Biochemist: The target is a DUF3253 domain-containing protein from Roseovarius sp.: MARYLWAMSVTRERIAEEVVRLCEARGPGKTVCPSEVARALEAGEAAWRALMPEVREVAVALAREGRIAVYRKGRVVSDPEAGGPIRLGLPRG

The starting binder is a nanobody: QVQLQESGGGSVQAGGSLTLSCAASGYISSIGHMGWFRQAPGKENEGVAAINVHSGSTTYADSVKGRFTISRDNAKDTVYLRMNSLKPEDTAIYYCASLVLDVSTLKEKVYWGQGTQVTVSS

Computed backbone of the complex, before any changes:
């Protein structure tokens, strides 16, 4: 009942699931661009571009929990909010 | 842990207006959506309006479309419900709710406020 108004929207749960799924599908040692996540969830360009800030925030939260890692130029980033391009991938062991 | 504090409820004549506010505090960085729900006496809780606090995308129940507007502040920790053209059937306790992702379980959790009474007299 309480969730039906937002049931058809792209929620943070859906974003988190897609981030993990794409990182796992890509495999160890490889990475995914955040825009691949957004485009998997929204078909229209305006819609997936609007999703990008939330994708980035969810990815950072997942990385802080150790579920994925955020990479910049092939190295794990400790502060992904510093700006610039990032990539998402499985944590290195 | 997210805490929600509603304000702005009260009594108004039919045709009048009220604006409800809901301030979120605590671990608010995890909130994806906020919304308003209401429960009238003898009825089930129903969704009224919801907003994705990041994209600004909104959804409304059919019974309030064109009369109610949900919006958010710049800090994305407060949402508002502007209620115009109020009717006696809008009388209810209005609850603020936030939808939060628990990244450890990948499940959403809903946090609720205590509710604020809106009474619309004919």
């Amino acid at each position: 009942m309480a969730r039906y108004l937002w049931a058809m929207s792209v929620t943070r749960e859906r974003i988190a699931e897609e981030v993990v799924r794409l990182c796992e599908a890509r495999g160890p040692g490889k990475t995914v661009c955040p825009s691949e996540v957004a485009r998997a969830l929204e078909a229209g360009e305006a819609a997936w571009r609007a999703l990008m800030p939330e994708v980035r925030e969810v990815a950072v939260a997942l990385a802080r929990e150790g579920r994925i890692a955020v990479y910049r130029k092939g190295r794990v980033v400790s502060d992904p909010e510093a700006g610039g391009p990032i990539r998402l991938g499985l944590p290195r062991g | 842990q997210v805490q929600l504090q509603e304000s702005g409820g009260g009594s108004v004549q039919a045709g009048g207006s009220l604006t409800l506010s809901c301030a979120a505090s605590g671990y608010i960085s995890s909130i994806g959506h906020m919304g308003w729900f209401r429960q009238a006496p003898g009825k089930e809780n129903e969704g009224v309006a919801a907003i994705n606090v990041h994209s600004g995308s909104t959804t409304y129940a059919d019974s309030v479309k064109g009369r109610f507007t949900i919006s958010r502040d710049n800090a994305k920790d407060t949402v508002y419900l502007r209620m115009n053209s109020l009717k006696p059937e809008d009388t209810a306790i209005y609850y603020c709710a936030s939808l939060v992702l628990d990244v450890s379980t990948l499940k959403e959790k809903v946090y609720w406020g205590q509710g604020t009474q809106v009474t619309v007299s004919s």

How does it sit?

Structural biologist: All structures and outcomes here are computed, not measured. Numbering runs sequentially along each chain, with no antibody scheme. The binder's His33, Phe37, Leu99 and Val110 gather around target Trp6. In CDR2, Asn52 hydrogen-bonds to target Glu54, and His54 to target Arg12. CDR3 lays Leu101 against target Arg12 and Glu13, and Val103 against target Ala61, Leu62 and Glu65.

Biochemist: What does the binder mutation L106I do?

Structural biologist: The modelled interface improves. In CDR3, leucine rests only on target Arg67, while isoleucine also reaches Ala16, Glu17 and Leu62. Its different branching seems to fit this partly hydrophobic patch between helices. This mutant becomes the current lead.

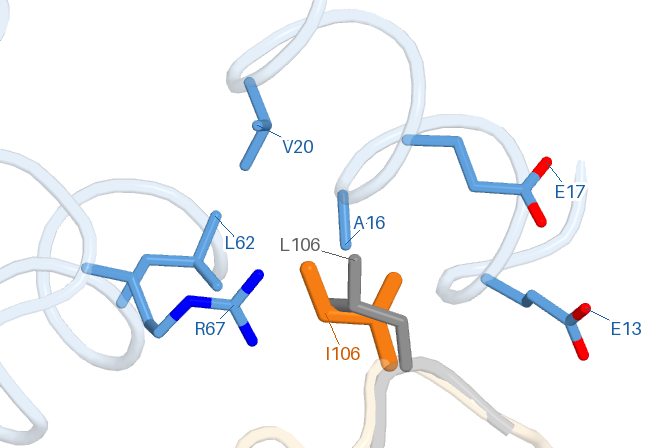
L106I, with the old side chain gray, the new one orange, and target residues, including Ala16, Leu62 and Arg67, blue. Each close-up shows one of several predicted models, with close polar atoms joined by dashes; the text counts only contacts that most of the models share.

Biochemist: And L101F, in the same loop?

Structural biologist: Predicted binding is weaker, so leucine stays. Phenylalanine keeps target Arg12 and Glu13 and adds Ala16, but hydrogen bonds from binder His33 to target Ser9 and binder His54 to target Glu57 disappear. The ring may nudge the binder out of position.

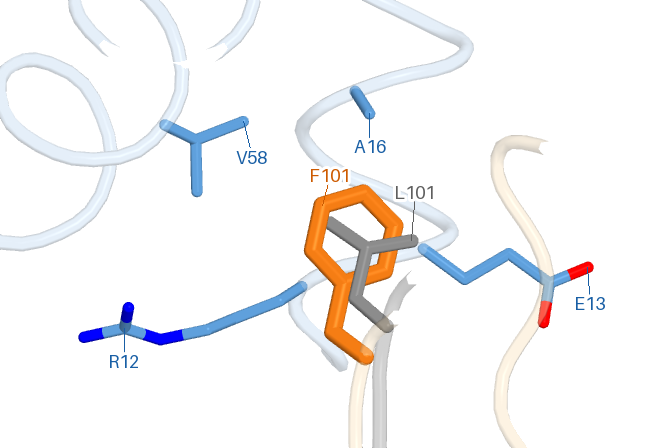
L101F beside target Arg12, Glu13 and Ala16.

Biochemist: What about S98N with L101I?

Structural biologist: The pair is predicted to be very damaging. In the current lead, Ser98 grazes target Trp6 and Leu101 lies on target Arg12 and Glu13. The mutant cannot be placed reliably, and neither mutation can be blamed alone.

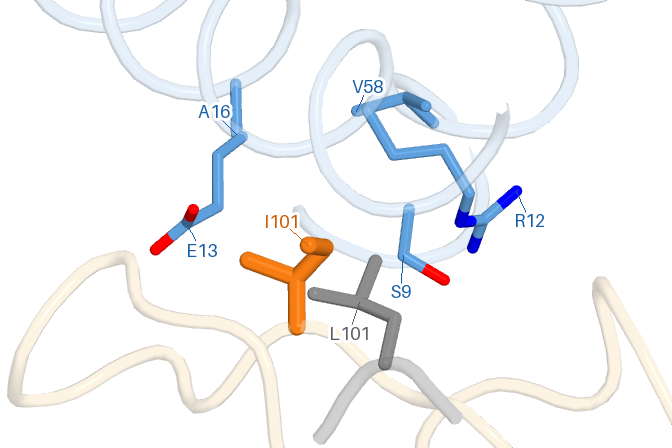
L101I near target Arg12, Glu13 and Ala16.

Biochemist: How does H54Y fare in CDR2?

Structural biologist: It is predicted to be tolerated, with no real gain, so histidine stays. In the current lead, His54 touches target Pro53 and Glu54 and hydrogen-bonds to Glu57. Tyrosine still bonds to Glu57, adds a bond to Arg12 and packs against those two instead, apparently an even trade.

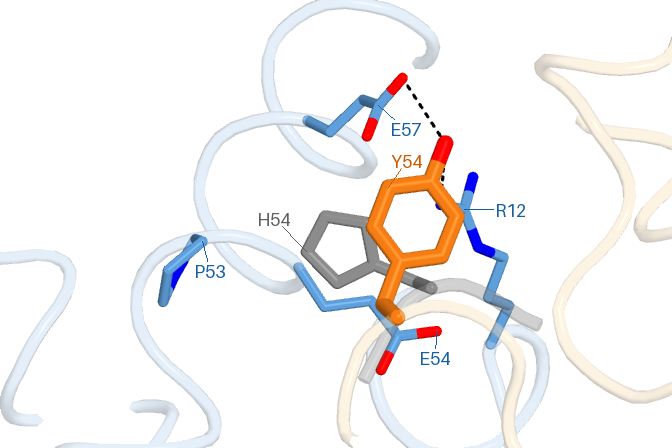
H54Y among target Arg12, Pro53, Glu54 and Glu57.

Biochemist: And S98D?

Structural biologist: It is far inferior by the score. Serine, at the base of CDR3, only brushes target Trp6, and aspartate leaves no dependable pose. A charge may be hard to accommodate there.

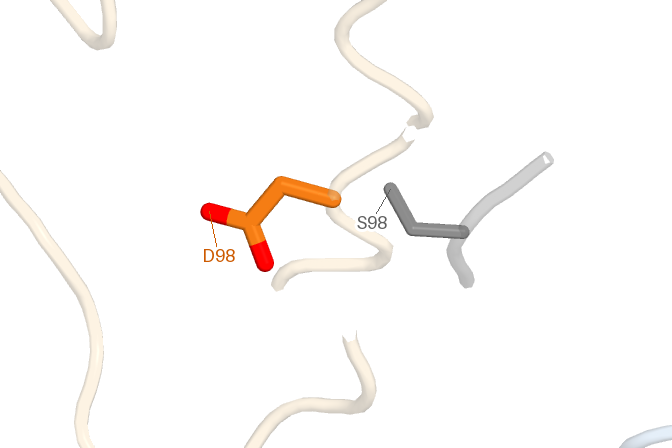
S98D, with no target residue near enough to draw.

Biochemist: What happens with H33N in CDR1?

Structural biologist: The modelled interface improves greatly, making this the current lead. Asparagine keeps histidine's packing against target Trp6 and Thr11, but hydrogen-bonds to the Val10 backbone instead of Ser9. Binder Asn52 now bonds to that backbone too, and binder Thr59 to target Ser9. The smaller polar side chain probably lets this target loop settle into a network that outweighs losses elsewhere, such as binder Val110 leaving Trp6.

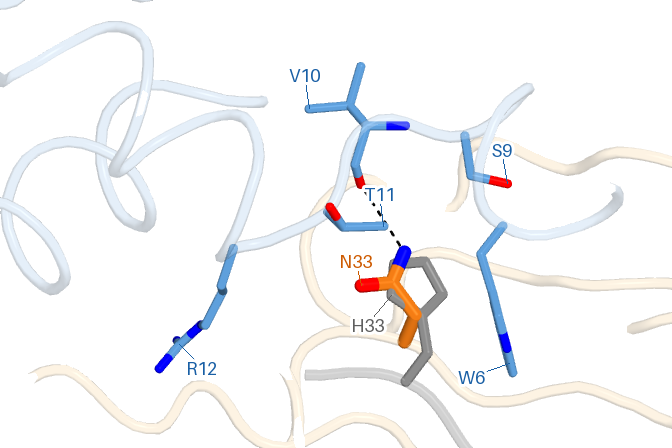
H33N with target Trp6, Ser9, Val10 and Thr11.

Biochemist: What does I106Y do?

Structural biologist: Predicted binding is much weaker. Tyrosine retains target Leu62 and Arg67, even hydrogen-bonding to the arginine, but loses Ala16. A compact aliphatic fit seems to matter more here than an added polar contact.

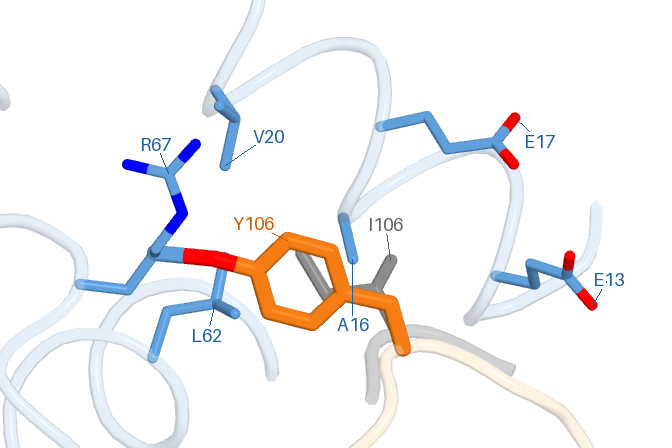
I106Y facing target Ala16, Leu62 and Arg67.

Biochemist: And H54V?

Structural biologist: The modelled interface deteriorates sharply. In the current lead, His54 hydrogen-bonds to target Arg12 and lies against it and Glu54. Valine's side chain cannot make that bond, and touches target Pro53, Glu54 and Glu57. Binder Asn33 and Asn52 also release the target's Val10 backbone, so the disturbance appears to spread.

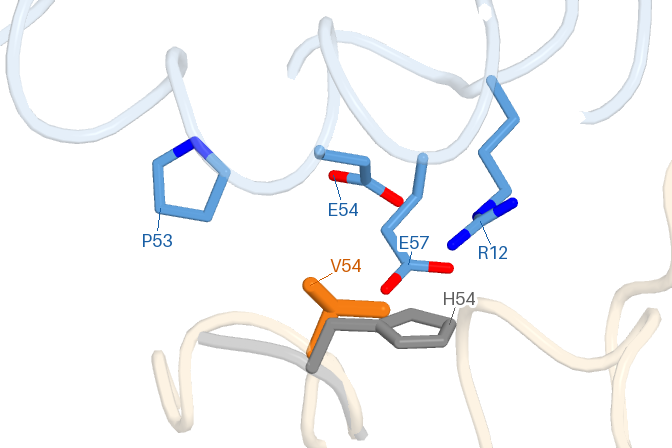
H54V near target Arg12, Pro53, Glu54 and Glu57, with the old binder laid onto the new pose.

Biochemist: How about L101V?

Structural biologist: That mutant is far inferior by the score. The shorter valine keeps target Arg12 but loses Glu13. Binder His54 leaves Arg12 and binder Val103 leaves target Ala61, while binder Ser55 picks up target Glu42 and Ala47, suggesting a shifted pose. Given the phenylalanine result, leucine's size and shape seem well matched to this spot.

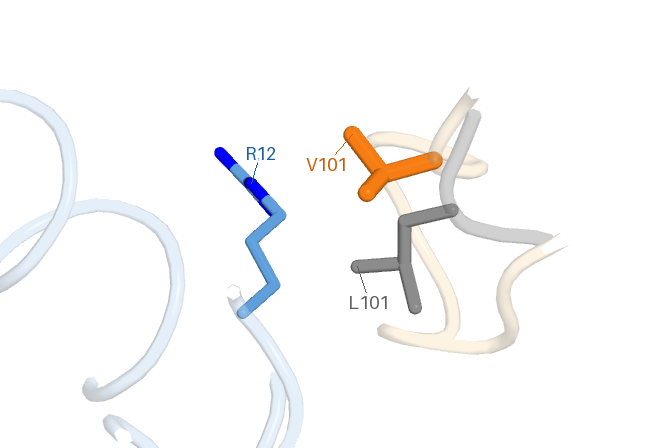
L101V beside target Arg12, with the old binder superposed on the new pose.

Biochemist: What of G32W in CDR1?

Structural biologist: It is predicted to be severely damaging. Glycine sits just within reach of target Arg12 and Glu54, and tryptophan yields no trustworthy complex. There is probably too little room for its rings.

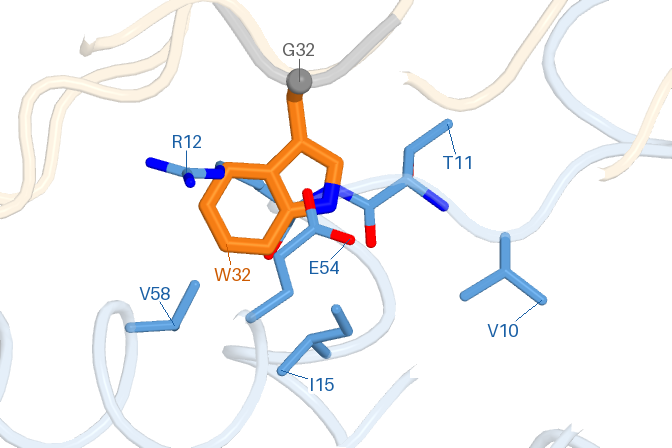
G32W near target Arg12 and Glu54, with the mutant laid onto the earlier design's pose.

Biochemist: And next door, N33Y?

Structural biologist: Predicted binding is far weaker. Asparagine fits against target Trp6 and Thr11 and bonds to the Val10 backbone, whereas the tyrosine mutant has no convincing placement. That is consistent with a site preferring a small polar group to a ring.

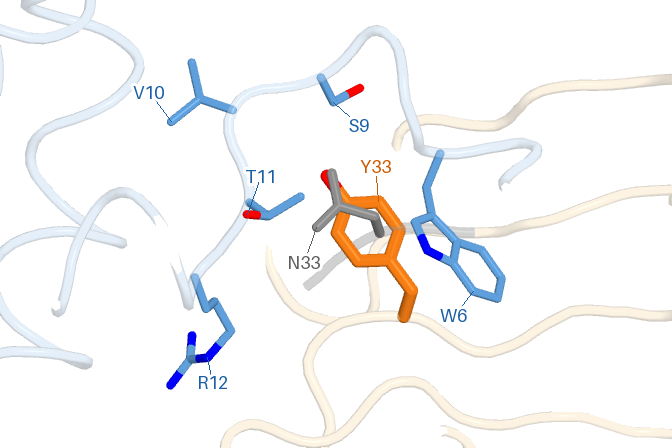
N33Y alongside target Trp6, Val10 and Thr11.

Biochemist: What do N52F and K107R do together?

Structural biologist: The modelled interface deteriorates markedly. Phenylalanine contacts target Thr11, Leu51 and Glu54 but forfeits asparagine's hydrogen bonds to Val10 and Glu54, and binder Asn33 loses its Val10 bond too. In CDR3, arginine forms salt bridges with target Glu13 and Glu17, where lysine hardly reached Glu13. The broken network may outweigh those bridges, but neither mutation is tested alone.

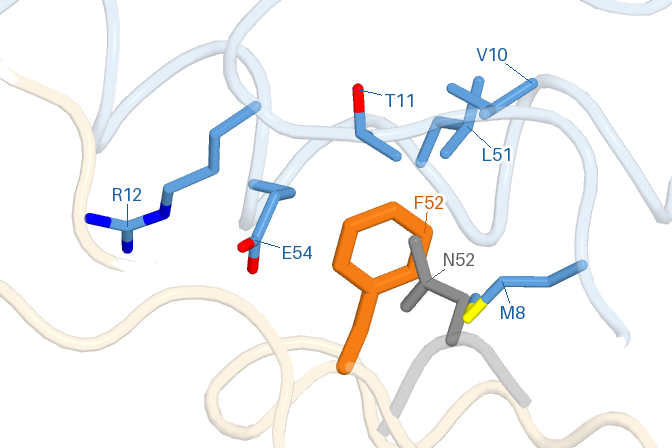
N52F amid target Val10, Thr11, Leu51 and Glu54.

Biochemist: And L99V in CDR3?

Structural biologist: By the score, it is greatly inferior. Leucine spans target Trp6 and Thr11, and with valine the binder's position becomes uncertain. A shorter side chain may be unable to cover both.

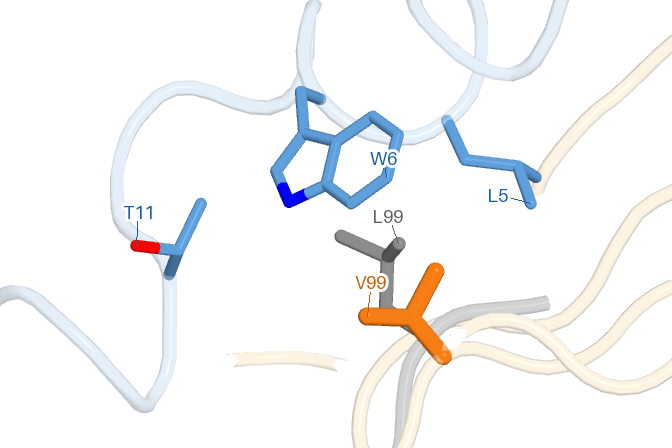
L99V with target Leu5, Trp6 and Thr11.

Biochemist: How does G35D turn out?

Structural biologist: It is predicted to be highly damaging. This CDR1 glycine lightly touches target Trp6, and no credible pose emerges with aspartate. Added bulk and charge beside the tryptophan are plausible causes.

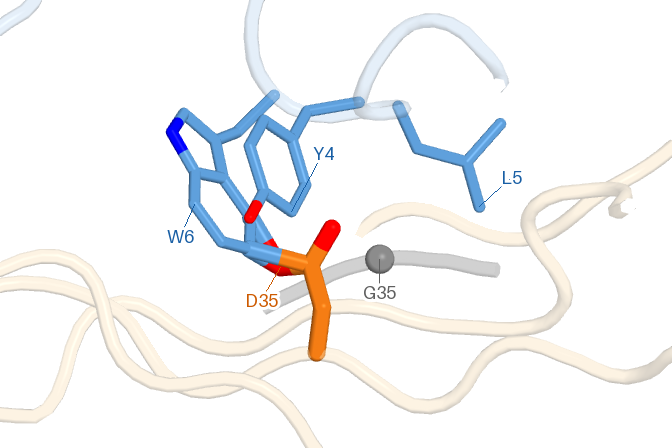
G35D near target Tyr4, Leu5 and Trp6.

Biochemist: What about T59D in CDR2?

Structural biologist: Predicted binding is much weaker. Threonine rests against target Leu5 and Met8 and hydrogen-bonds to Ser9, while aspartate merely skims Met8. A carboxylate probably suits those hydrophobic neighbours poorly.

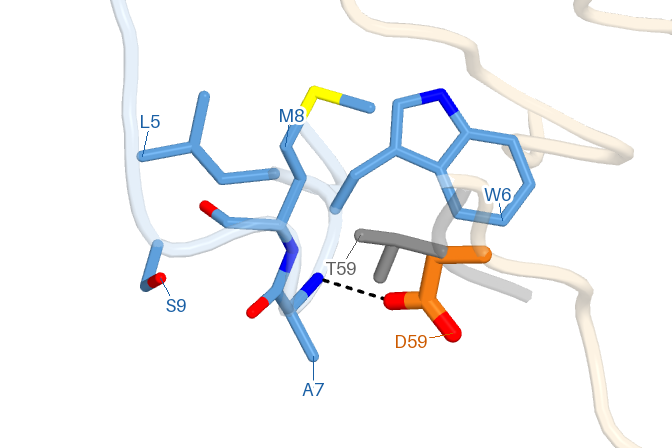
T59D beside target Leu5, Met8 and Ser9.

Biochemist: And S30G with A50T?

Structural biologist: The pair is predicted to be advantageous and joins the current lead. Binder position 30, in CDR1, only grazes target Arg12 either way. In CDR2, threonine keeps alanine's contacts with target Leu5 and Trp6 and adds a hydrogen bond to Ser9, though binder Phe37 and Thr59 lose Leu5. The new bond could explain the gain, but the mutations' effects cannot be separated.

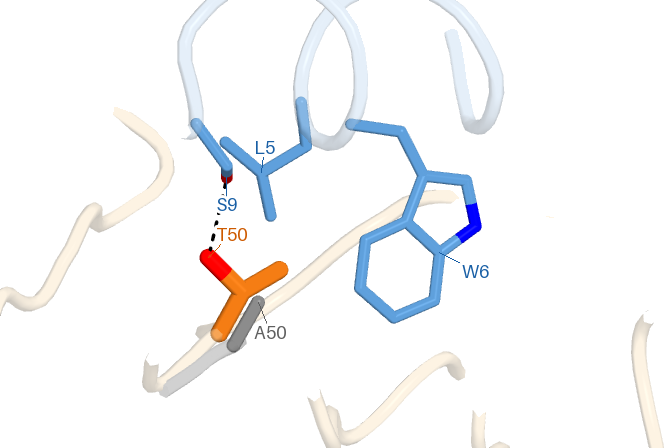
A50T against target Leu5, Trp6 and Ser9.

Biochemist: Which design is best overall?

Structural biologist: The one carrying S30G, H33N, A50T and L106I. It is far superior to the start by the score, with a confidently predicted interface: QVQLQESGGGSVQAGGSLTLSCAASGYISGIGNMGWFRQAPGKENEGVATINVHSGSTTYADSVKGRFTISRDNAKDTVYLRMNSLKPEDTAIYYCASLVLDVSTIKEKVYWGQGTQVTVSS

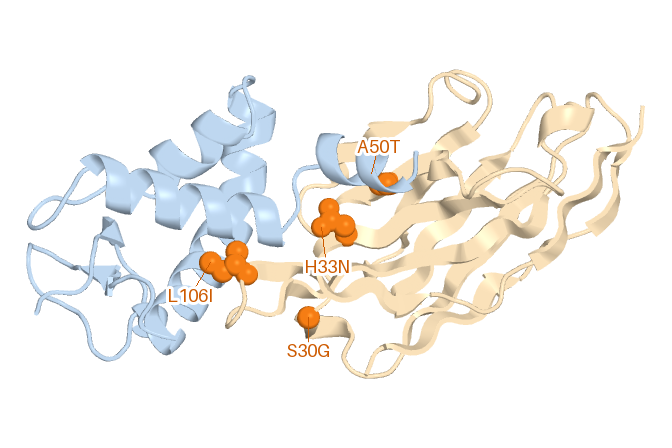
The final complex, with the target pale blue, the binder pale orange and side chains that differ from the start as orange spheres.

Biochemist: So what does this target want from a binder?

Structural biologist: The predictions favor compact hydrogen-bonding side chains along the target's Ser9 and Val10: binder Asn33 and Asn52 for the Val10 backbone, and Thr59, perhaps with Thr50, for Ser9. Binder position 54 does best with a polar ring, histidine or possibly tyrosine, near target Arg12.

In CDR3 they favor well-fitted aliphatic residues: Leu99 on target Trp6 and Thr11, Leu101 on target Arg12 and Glu13, and Ile106 between target Ala16 and Leu62. Binder Val103 also packs nearby, though no alternative is tested.

They argue against aspartate at binder positions 35, 59 and 98, large aromatics at 32, 33, 101 and 106, and valine at 54, 99 and 101. Extra contacts at one spot tend not to help in these models when the hydrogen bonds to the target's Ser9 and Val10 loop are lost without replacement.